User: How can a nanobody grip a site made of greasy strands bordered by polar, charged loops? The target is a RING-type E3 ubiquitin transferase.

Target sequence: MACVGRTKECTIVPSNHYGPIPGVPVGATWKFRVQVSEAGVHRPHVGGIHGRSNDGAYSLVLAGGFEDEVDRGDEFTYTGSGGRDLSGNKRIGEHSFDQTLTHMNRALALNCDAPLDDKNGAESKNWRAGKPVRVVRSSKGRRISKYAPEEGNRYDGIYKVNIVLLFVLENINNKVLFLLQNLLI

Starting nanobody: QVQLQESGGGLVQAGGSLRLSCAASEHPSKSYFLGWFRQAPGKEREFVAAIIVLTDSTYYADSVKGRFTISRDNAKRTQYLQMSSLKPEDTAVYYCAAASGGGDLPSPESYNYWGQGTQVTVSS

In silico complex, binder last:
């Protein structure tokens, strides 16, 4: 422990670790994002995806940021980061900027077991062969998902990216949509 | 090979309604989108509506918003275009289309499979 009263970092595994965190069971719940980070499950305190654009994604948080997300429990769609209006006129969950296969969207897409096409996306033939993603459901997601916890943040286990879909709306907006599936039901 | 077949076109009075159907011989893929386009005489083919299969999110050209509804029945491999409050300017050949993979929803070039078209004529 470096400092009393400061954020602790998980040292059991490196920050680029794929798969479950030793000692953290599926169903573990934390009130605050900083505790999820300290457990090593999802390191960013704010960001929805943790990954590297030249490697892959290690974890994500479902927090209900986009109105078009569909959550069926053992599978869900995830709308890529970006595409939010940051001006004073924004509405939460609205799409106002291009979403591209860059940064964290690219990291997540690289987990899919298929060649990544920057124009057409990817569809795996065997989604179980993809890289694992630790999934946390936040209570903030309750407006769109009946599977979100009533409070706090819950680690819901390993999912894998089956599909990456890229499409353009009205000739000016790109969208990136991911379909993720639970490895263990 | 995916084949698309429209039905339900015809002659209708202004203010009336029609429902177009489009049956597919098989699903193009799990990650596809479906669309409707139309082409009036002397005009270019224009986008009408689209639906994203993964989320059932729908999108419409401004000229038809509030009057047309795209939907689908996955079990029947069929999409529908419900048209209401029809106007003479809606007169066109209507085409259903499907895209396997990503692309530009309003752009005909993004769609890999096309029906042969069905005529809709709206009389005044």
């Amino acid at each position: 422990m470096a400092c009393v009263g400061r954020t602790k970092e998980c040292t059991i595994v490196p920050s680029n670790h794929y798969g479950p965190i030793p000692g953290v069971p599926v169903g573990a719940t934390w009130k605050f994002r900083v505790q999820v980070s300290e457990a090593g499950v999802h390191r960013p305190h704010v960001g929805g995806i943790h990954g590297r654009s030249n490697d892959g994604a290690y974890s994500l948080v479902l927090a209900g940021g986009f109105e078009d997300e569909v959550d069926r429990g053992d599978e869900f769609t995830y709308t890529g980061s970006g595409g939010r209006d940051l001006s004073g006129n924004k509405r939460i969950g609205e799409h106002s900027f291009d979403q591209t296969l860059t940064h964290m969207n690219r990291a997540l897409a690289l987990n899919c077991d298929a060649p990544l096409d920057d124009k057409n996306g990817a569809e795996s033939k065997n989604w179980r062969a993809g890289k694992p993603v630790r999934v946390v459901r936040s209570s903030k997601g309750r407006r769109i998902s009946k599977y979100a916890p009533e409070e706090g943040n819950r680690y819901d286990g390993i999912y894998k990216v089956n599909i990456v879909l890229l499409f353009v709306l009205e000739n000016i907006n790109n969208k990136v949509l991911f379909l993720l599936q639970n490895l263990l039901i | 090979q995916v084949q698309l077949q429209e039905s339900g076109g015809g002659l209708v009075q202004a203010g009336g309604s029609l429902r177009l159907s489009c049956a597919a011989s098989e699903h193009p893929s799990k990650s596809y989108f479906l669309g409707w386009f139309r082409q009036a005489p002397g005009k270019e083919r224009e986008f009408v509506a689209a639906i994203i299969v993964l989320t059932d999110s729908t999108y419409y050209a401004d000229s038809v918003k509030g009057r047309f509804t795209i939907s689908r029945d996955n079990a029947k491999r069929t999409q529908y275009l419900q048209m209401s409050s029809l106007k003479p300017e809606d007169t066109a050949v209507y085409y259903c289309a499907a895209a396997s993979g990503g692309g530009d929803l309003p752009s005909p070039e993004s769609y890999n499979y096309w029906g042969q078209g069905t005529q809709v004529t709206v009389s005044s």

Advisor: It has to cover hydrophobic side chains without stranding polar groups. All structures and outcomes here come from prediction, not measurement. Numbering runs sequentially along each chain, not by an antibody scheme. Replaced residues are the binder's, and their partners are the target's. Each mutant is built on and compared with the incumbent, the best design so far.

User: Thr55 rests on Val70, Thr77 and Leu177, while Gly101 and Gly102 graze Leu165. Are Thr55→His, Gly101→Ser and Gly102→Asn likely to make the binder stickier?

Advisor: No, likely far less sticky. No reliable pose emerges, so contacts cannot explain the loss.

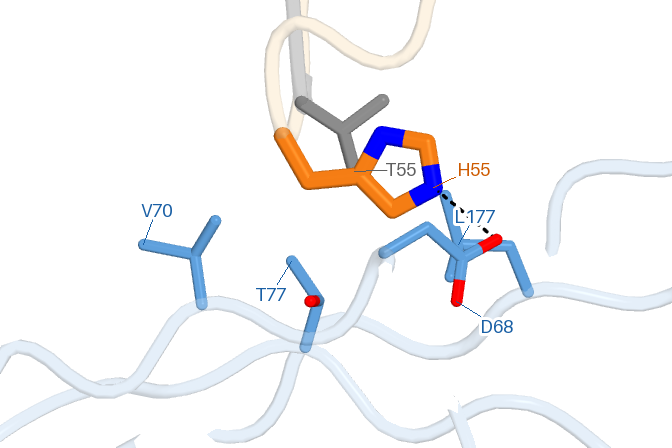
Thr55→His near target Val70, Thr77 and Leu177, with the old side chain gray, the new one orange and the target blue. Here and below, any dashes link polar atoms that lie close in one sampled model; the text follows the consensus of the predictions, so the two can differ.

User: Gly102 also brushes Asn120 and Leu166. Does Gly102→Ser alone do anything to binding?

Advisor: Yes, it is predicted to strengthen it, and this becomes the incumbent. Serine hydrogen-bonds to the backbones of Asn120 and Leu166, probably fastening CDR3 with little added bulk.

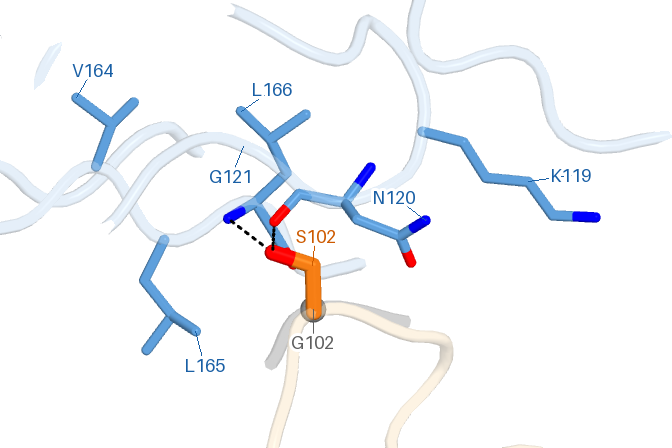
Gly102→Ser near target Asn120 and Leu166.

User: Ile52 contacts Phe167, and Asp104 grazes Val168. Predict the outcome of Ile52→Asp, Ser102→Ile and Asp104→Asn on complex formation.

Advisor: It is predicted to be strongly disfavoured. The serine's hydrogen bonds vanish, as does the backbone bond from binder Gly103 to Leu166, which may loosen CDR3.

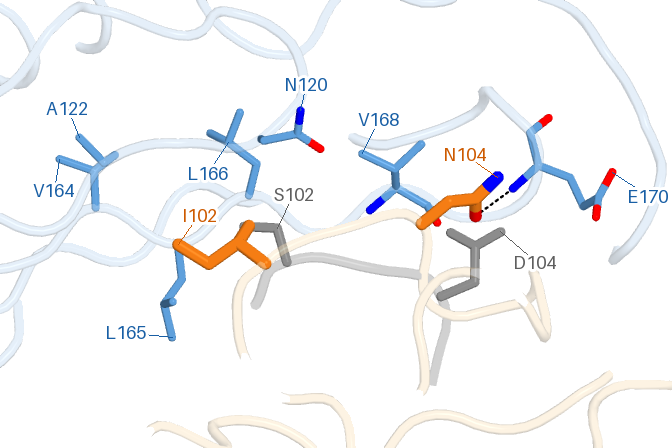
Ser102→Ile and Asp104→Asn near target Asn120, Leu166 and Val168.

User: Val53 has no steady partner, while Leu105 lies against Phe167 and Leu169. Give a verdict on Val53→Thr, Asp104→Asn and Leu105→Ile: tighter, looser or the same?

Advisor: Tighter, in the prediction, and all three carry forward. Asn104 settles onto Val168, while Ile105 keeps the leucine's contacts, including a backbone bond to Val168. Shedding a charge beside valine may help, but no replacement is isolated.

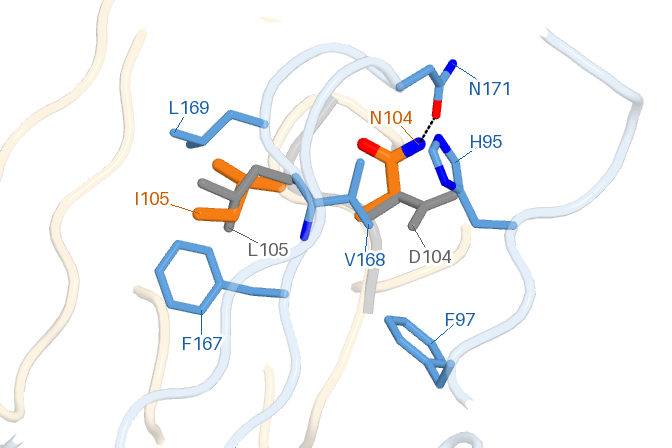
Leu105→Ile and Asp104→Asn near target Phe167, Val168 and Leu169.

User: Tyr32 hydrogen-bonds to Glu123 and covers Ile163 and Leu165. Would Tyr32→Pro, with Gly101→Leu and Asn104→Ser, make it stickier?

Advisor: No, likely less sticky. Pro32 retains only Leu165, and binder Phe33 leaves Leu165 and Phe167. Leu101 reaches Asn120, apparently without compensating.

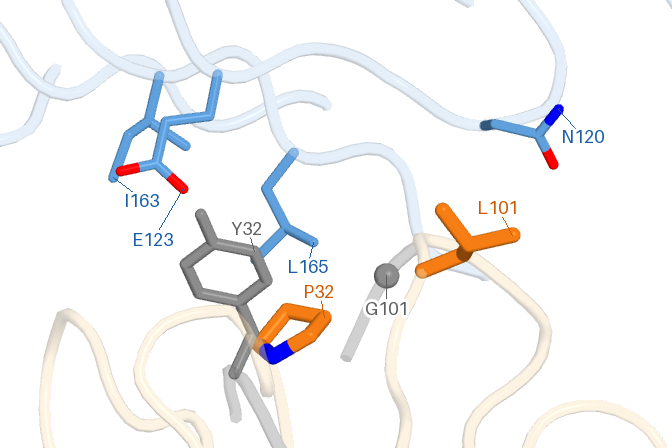
Tyr32→Pro and Gly101→Leu near target Asn120, Glu123 and Leu165.

User: Ser102 bridges Asn120 and Leu166. Does Ser102→Ile by itself affect binding?

Advisor: Yes, it is predicted to weaken it greatly. Isoleucine lies against Gly121, Ala122, Glu123 and Leu165, while binder Leu54 loses Ile163 and Leu177. Without the hydroxyl, the incumbent's arrangement seems to slip.

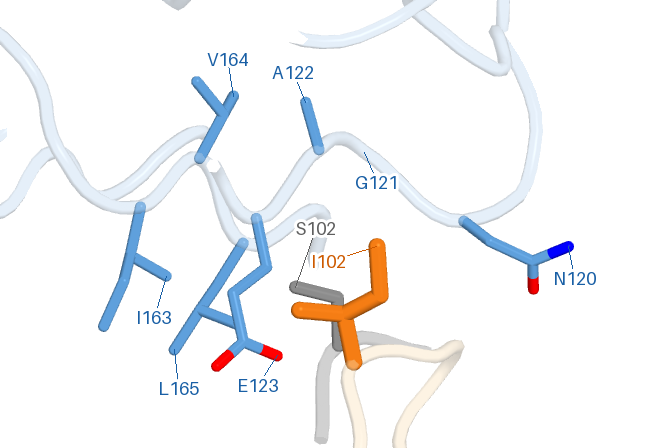
Ser102→Ile near target Gly121, Ala122 and Glu123, with the old binder laid onto the new pose.

User: Ile52 sits on Phe167. What does Ile52→Asp alone mean for complex formation?

Advisor: It is predicted to be disfavoured. Aspartate still meets Phe167, and desolvating a carboxylate against that ring is probably costly.

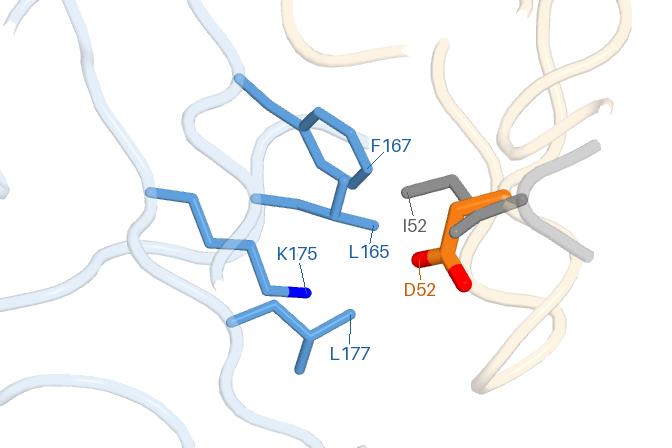
Ile52→Asp near target Leu165 and Phe167.

User: And Ser102→Leu, replacing the hydroxyl that holds Asn120 and Leu166: tighter, looser or the same?

Advisor: Much looser, as modelled. Leucine touches Lys119, Leu166 and Phe167, but the serine's bonds go, along with the one from binder Gly103 to Leu166. Greasy contact seems a poor substitute in this pose.

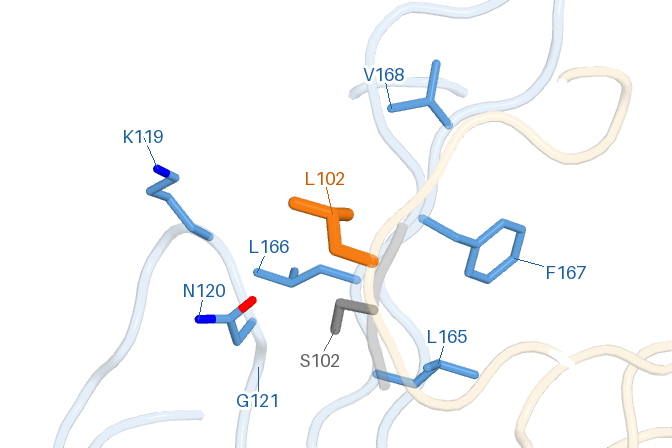
Ser102→Leu near target Lys119, Leu166 and Phe167.

User: Leu54 nestles against Ile163 and Leu177. Is Leu54→His likely to add stickiness?

Advisor: No, likely far less sticky. Histidine trades both partners for Leu179. A flat, polar ring probably fits this aliphatic patch badly.

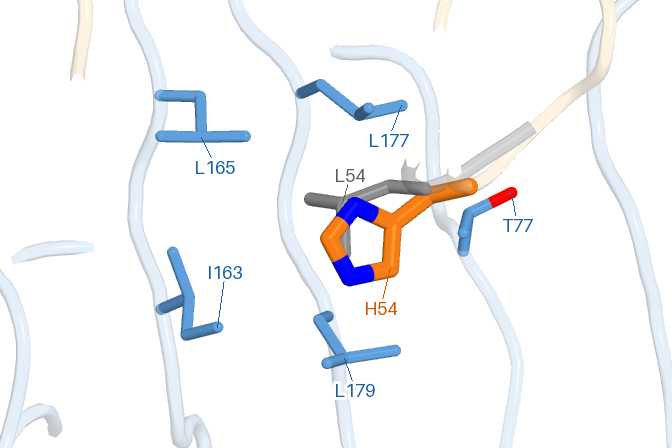
Leu54→His near target Ile163, Leu177 and Leu179.

User: Phe33 covers Leu165 and Phe167, Gly101 skims Leu165, and Pro106 meets Leu169. Do Phe33→Leu, Gly101→Trp and Pro106→Phe change binding?

Advisor: Yes, they are predicted to weaken it. Leu33 loses Leu165, Trp101 reaches Asn120, and Phe106 adds Glu170. The new rings may gain little from polar partners, though blame cannot be assigned.

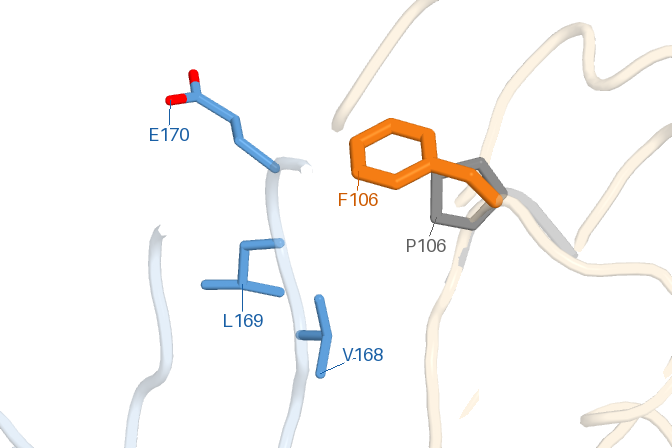
Pro106→Phe near target Leu169 and Glu170.

User: Predict how Leu54→Tyr, at the contact with Ile163 and Leu177, affects complex formation.

Advisor: It is predicted to be strongly disfavoured. Tyrosine keeps Ile163 but exchanges Leu177 for Leu179. Together with histidine, this suggests that leucine's shape suits the spot better than a ring.

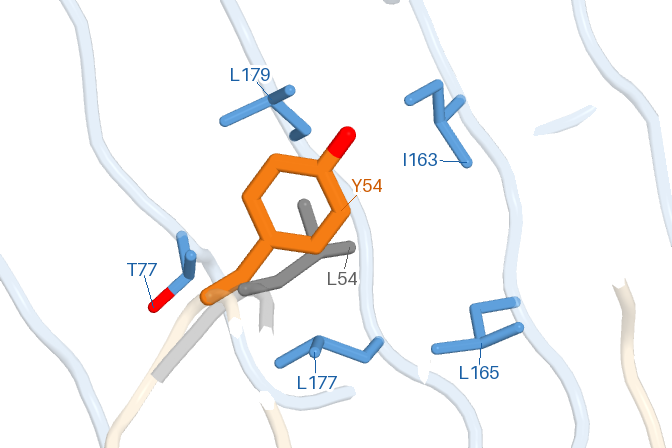
Leu54→Tyr near target Ile163, Leu177 and Leu179.

User: Tyr32 bonds to Glu123, Tyr59 leans on Leu169, and Asn104 on Val168. Your verdict on Tyr32→His, Tyr59→Leu and Asn104→Gly?

Advisor: Looser, by prediction. His32 and Leu59 keep their predecessors' partners, while Gly104 hardly reaches Val168. Thinner packing or a floppier loop could be responsible.

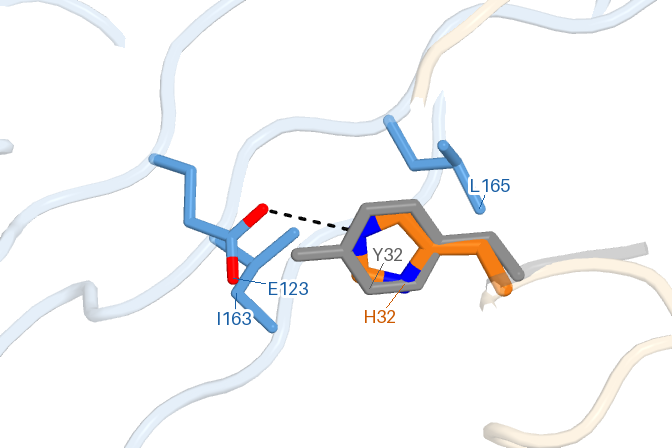
Tyr32→His near target Glu123, Ile163 and Leu165.

User: Would Tyr32→Phe, Ser102→Arg and Asn104→Pro, where the binder holds Glu123, Asn120 and Val168 respectively, make it stickier?

Advisor: No, likely far less sticky. The model finds no convincing pose. Two hydrogen-bonding hydroxyls disappear, but the cause remains uncertain.

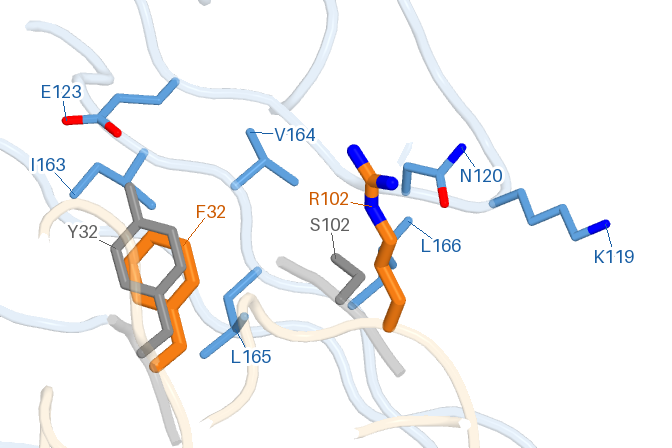
Ser102→Arg and Tyr32→Phe near target Asn120, Glu123 and Leu166.

User: Tyr32 and Phe33 share Leu165, and Thr55 touches Val70, Thr77 and Leu177. Do Tyr32→His, Phe33→Met and Thr55→Ala do anything to binding?

Advisor: Not really, they are predicted to be about neutral, so the incumbent stays. His32 still bonds to Glu123, Met33 keeps Phe167, and Ala55 keeps Leu177. Binder Leu54 gains Leu165 and Leu179, perhaps offsetting lost packing.

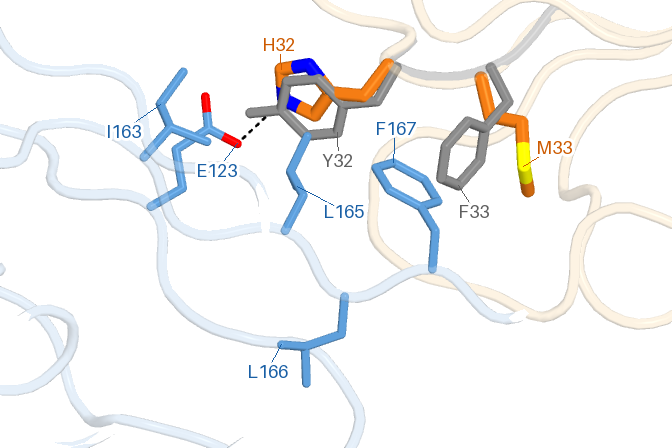
Tyr32→His and Phe33→Met near target Glu123, Leu165 and Phe167.

User: Leu54 and Thr55 share Leu177, and Tyr59 covers Leu169. How does complex formation fare with Leu54→Tyr, Thr55→Asp and Tyr59→Asn?

Advisor: It is predicted to be strongly disfavoured, with no dependable pose. Tyr54 is already damaging alone, so the others cannot be judged.

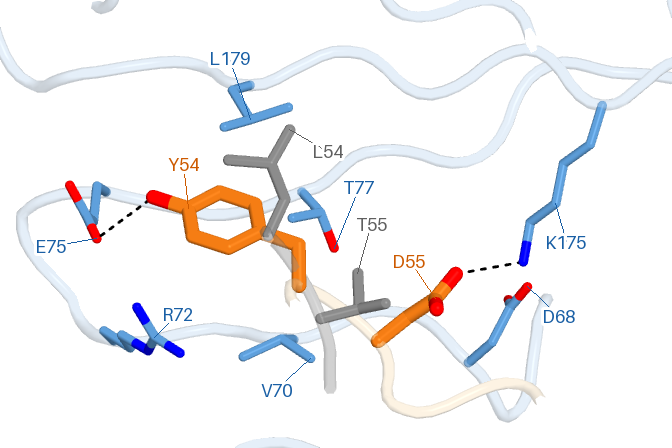
Leu54→Tyr and Thr55→Asp near target Asp68, Val70 and Thr77.

User: Ser57 just grazes Asp68. Is Ser57→Pro tighter, looser or the same?

Advisor: Much looser, as computed. Proline presses on Asp68, while binder Thr55 loses Leu177. Its rigid ring, with no backbone NH, may distort CDR2.

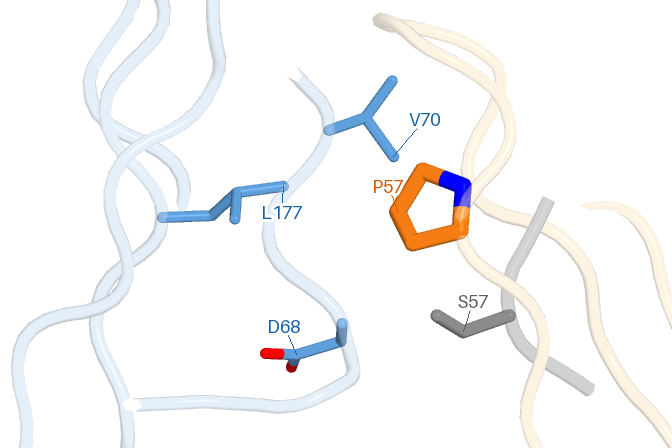
Ser57→Pro near target Asp68, Val70 and Leu177.

User: Lys30 touches Glu123, Ser102 holds Asn120 and Leu166, and Ile105 covers Phe167 and Leu169. Are Lys30→Tyr, Ser102→Gly and Ile105→Leu likely to make it stickier?

Advisor: No, likely less sticky. Tyr30 finds no steady partner, Gly102 lacks the serine's bonds, and Leu105 keeps only its backbone bond to Val168. The result fits serine's earlier advantage over glycine, though each loss may contribute.

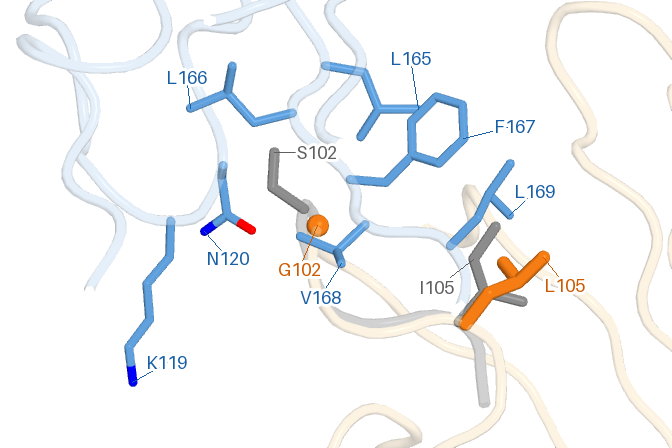
Ser102→Gly and Ile105→Leu near target Asn120, Leu166 and Phe167.

User: Ile52 contacts Phe167, Gly101 skims Leu165, and Ser102 bonds to Asn120 and Leu166. Do Ile52→Asp, Gly101→Arg and Ser102→Ile together affect binding?

Advisor: Yes, they are predicted to strengthen it, giving a new incumbent. The pose shifts: Asp52 moves to Leu165, and Ile102 lies along Gly121, Ala122, Glu123 and Ile163. Binder Phe47 now covers Phe167, and binder Ser57 hydrogen-bonds to Asp68 and Lys175. Asp52 and Ile102 each hurt alone, so their value seems to depend on this rearrangement. Arg101 has no steady partner, so contacts leave its role unexplained.

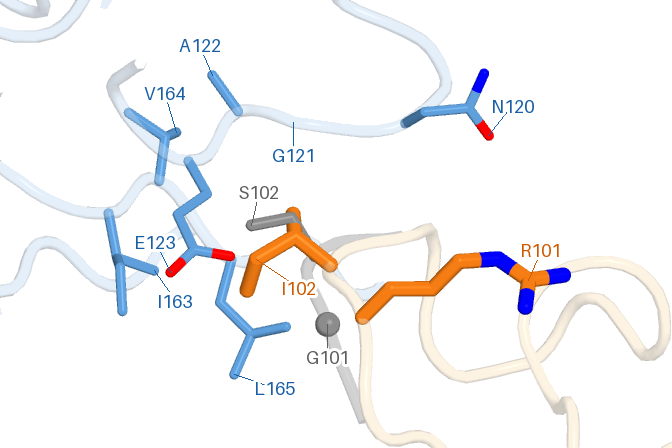
Ser102→Ile and Gly101→Arg near target Gly121, Glu123 and Ile163, with the old binder laid onto the new pose.

User: Which design is best overall?

Advisor: That mutant, which differs from the start by Ile52→Asp, Val53→Thr, Gly101→Arg, Ser102→Ile, Asp104→Asn and Leu105→Ile. It is predicted to bind far better than the start, with moderate confidence in its interface.

Final sequence: QVQLQESGGGLVQAGGSLRLSCAASEHPSKSYFLGWFRQAPGKEREFVAAIDTLTDSTYYADSVKGRFTISRDNAKRTQYLQMSSLKPEDTAVYYCAAASRIGNIPSPESYNYWGQGTQVTVSS

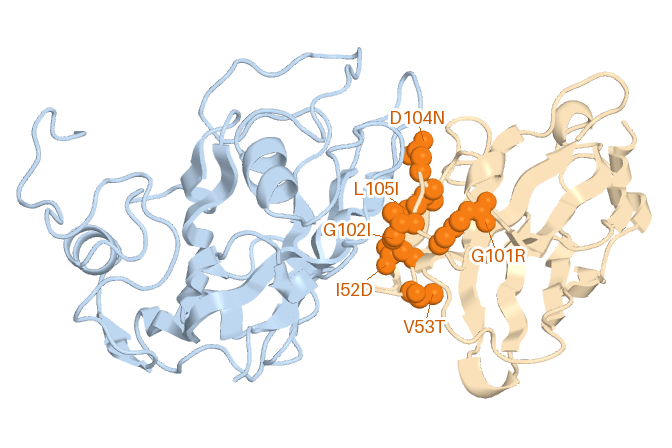
The final complex, target pale blue and binder pale orange, with side chains that differ from the start as orange spheres.

User: What does this target want from a binder?

Advisor: The predictions favour hydrophobic cover for the target's Ile163, Leu165, Phe167, Leu169 and Leu177. The binder supplies it through aliphatic Leu54 and Ile105, aromatic Tyr32, Phe33, Phe47 and Tyr59, and Pro106. CDR3 also makes backbone hydrogen bonds, ending up with Gly103 to target Asn120 and Ile105 to target Leu166.

At the rim, the favoured design uses polar partners: binder Lys30 forms a salt bridge and Tyr32 a hydrogen bond with target Glu123, while binder Ser57 bonds to target Asp68 and Lys175.

Binder position 102 depends on context. Serine's small hydroxyl is favoured in the earlier pose, and isoleucine only alongside Asp52 and Arg101 in the shifted one. The predictions argue against histidine or tyrosine at 54, proline at 57, and introducing Asp52 or a bulky aliphatic residue at 102 on its own.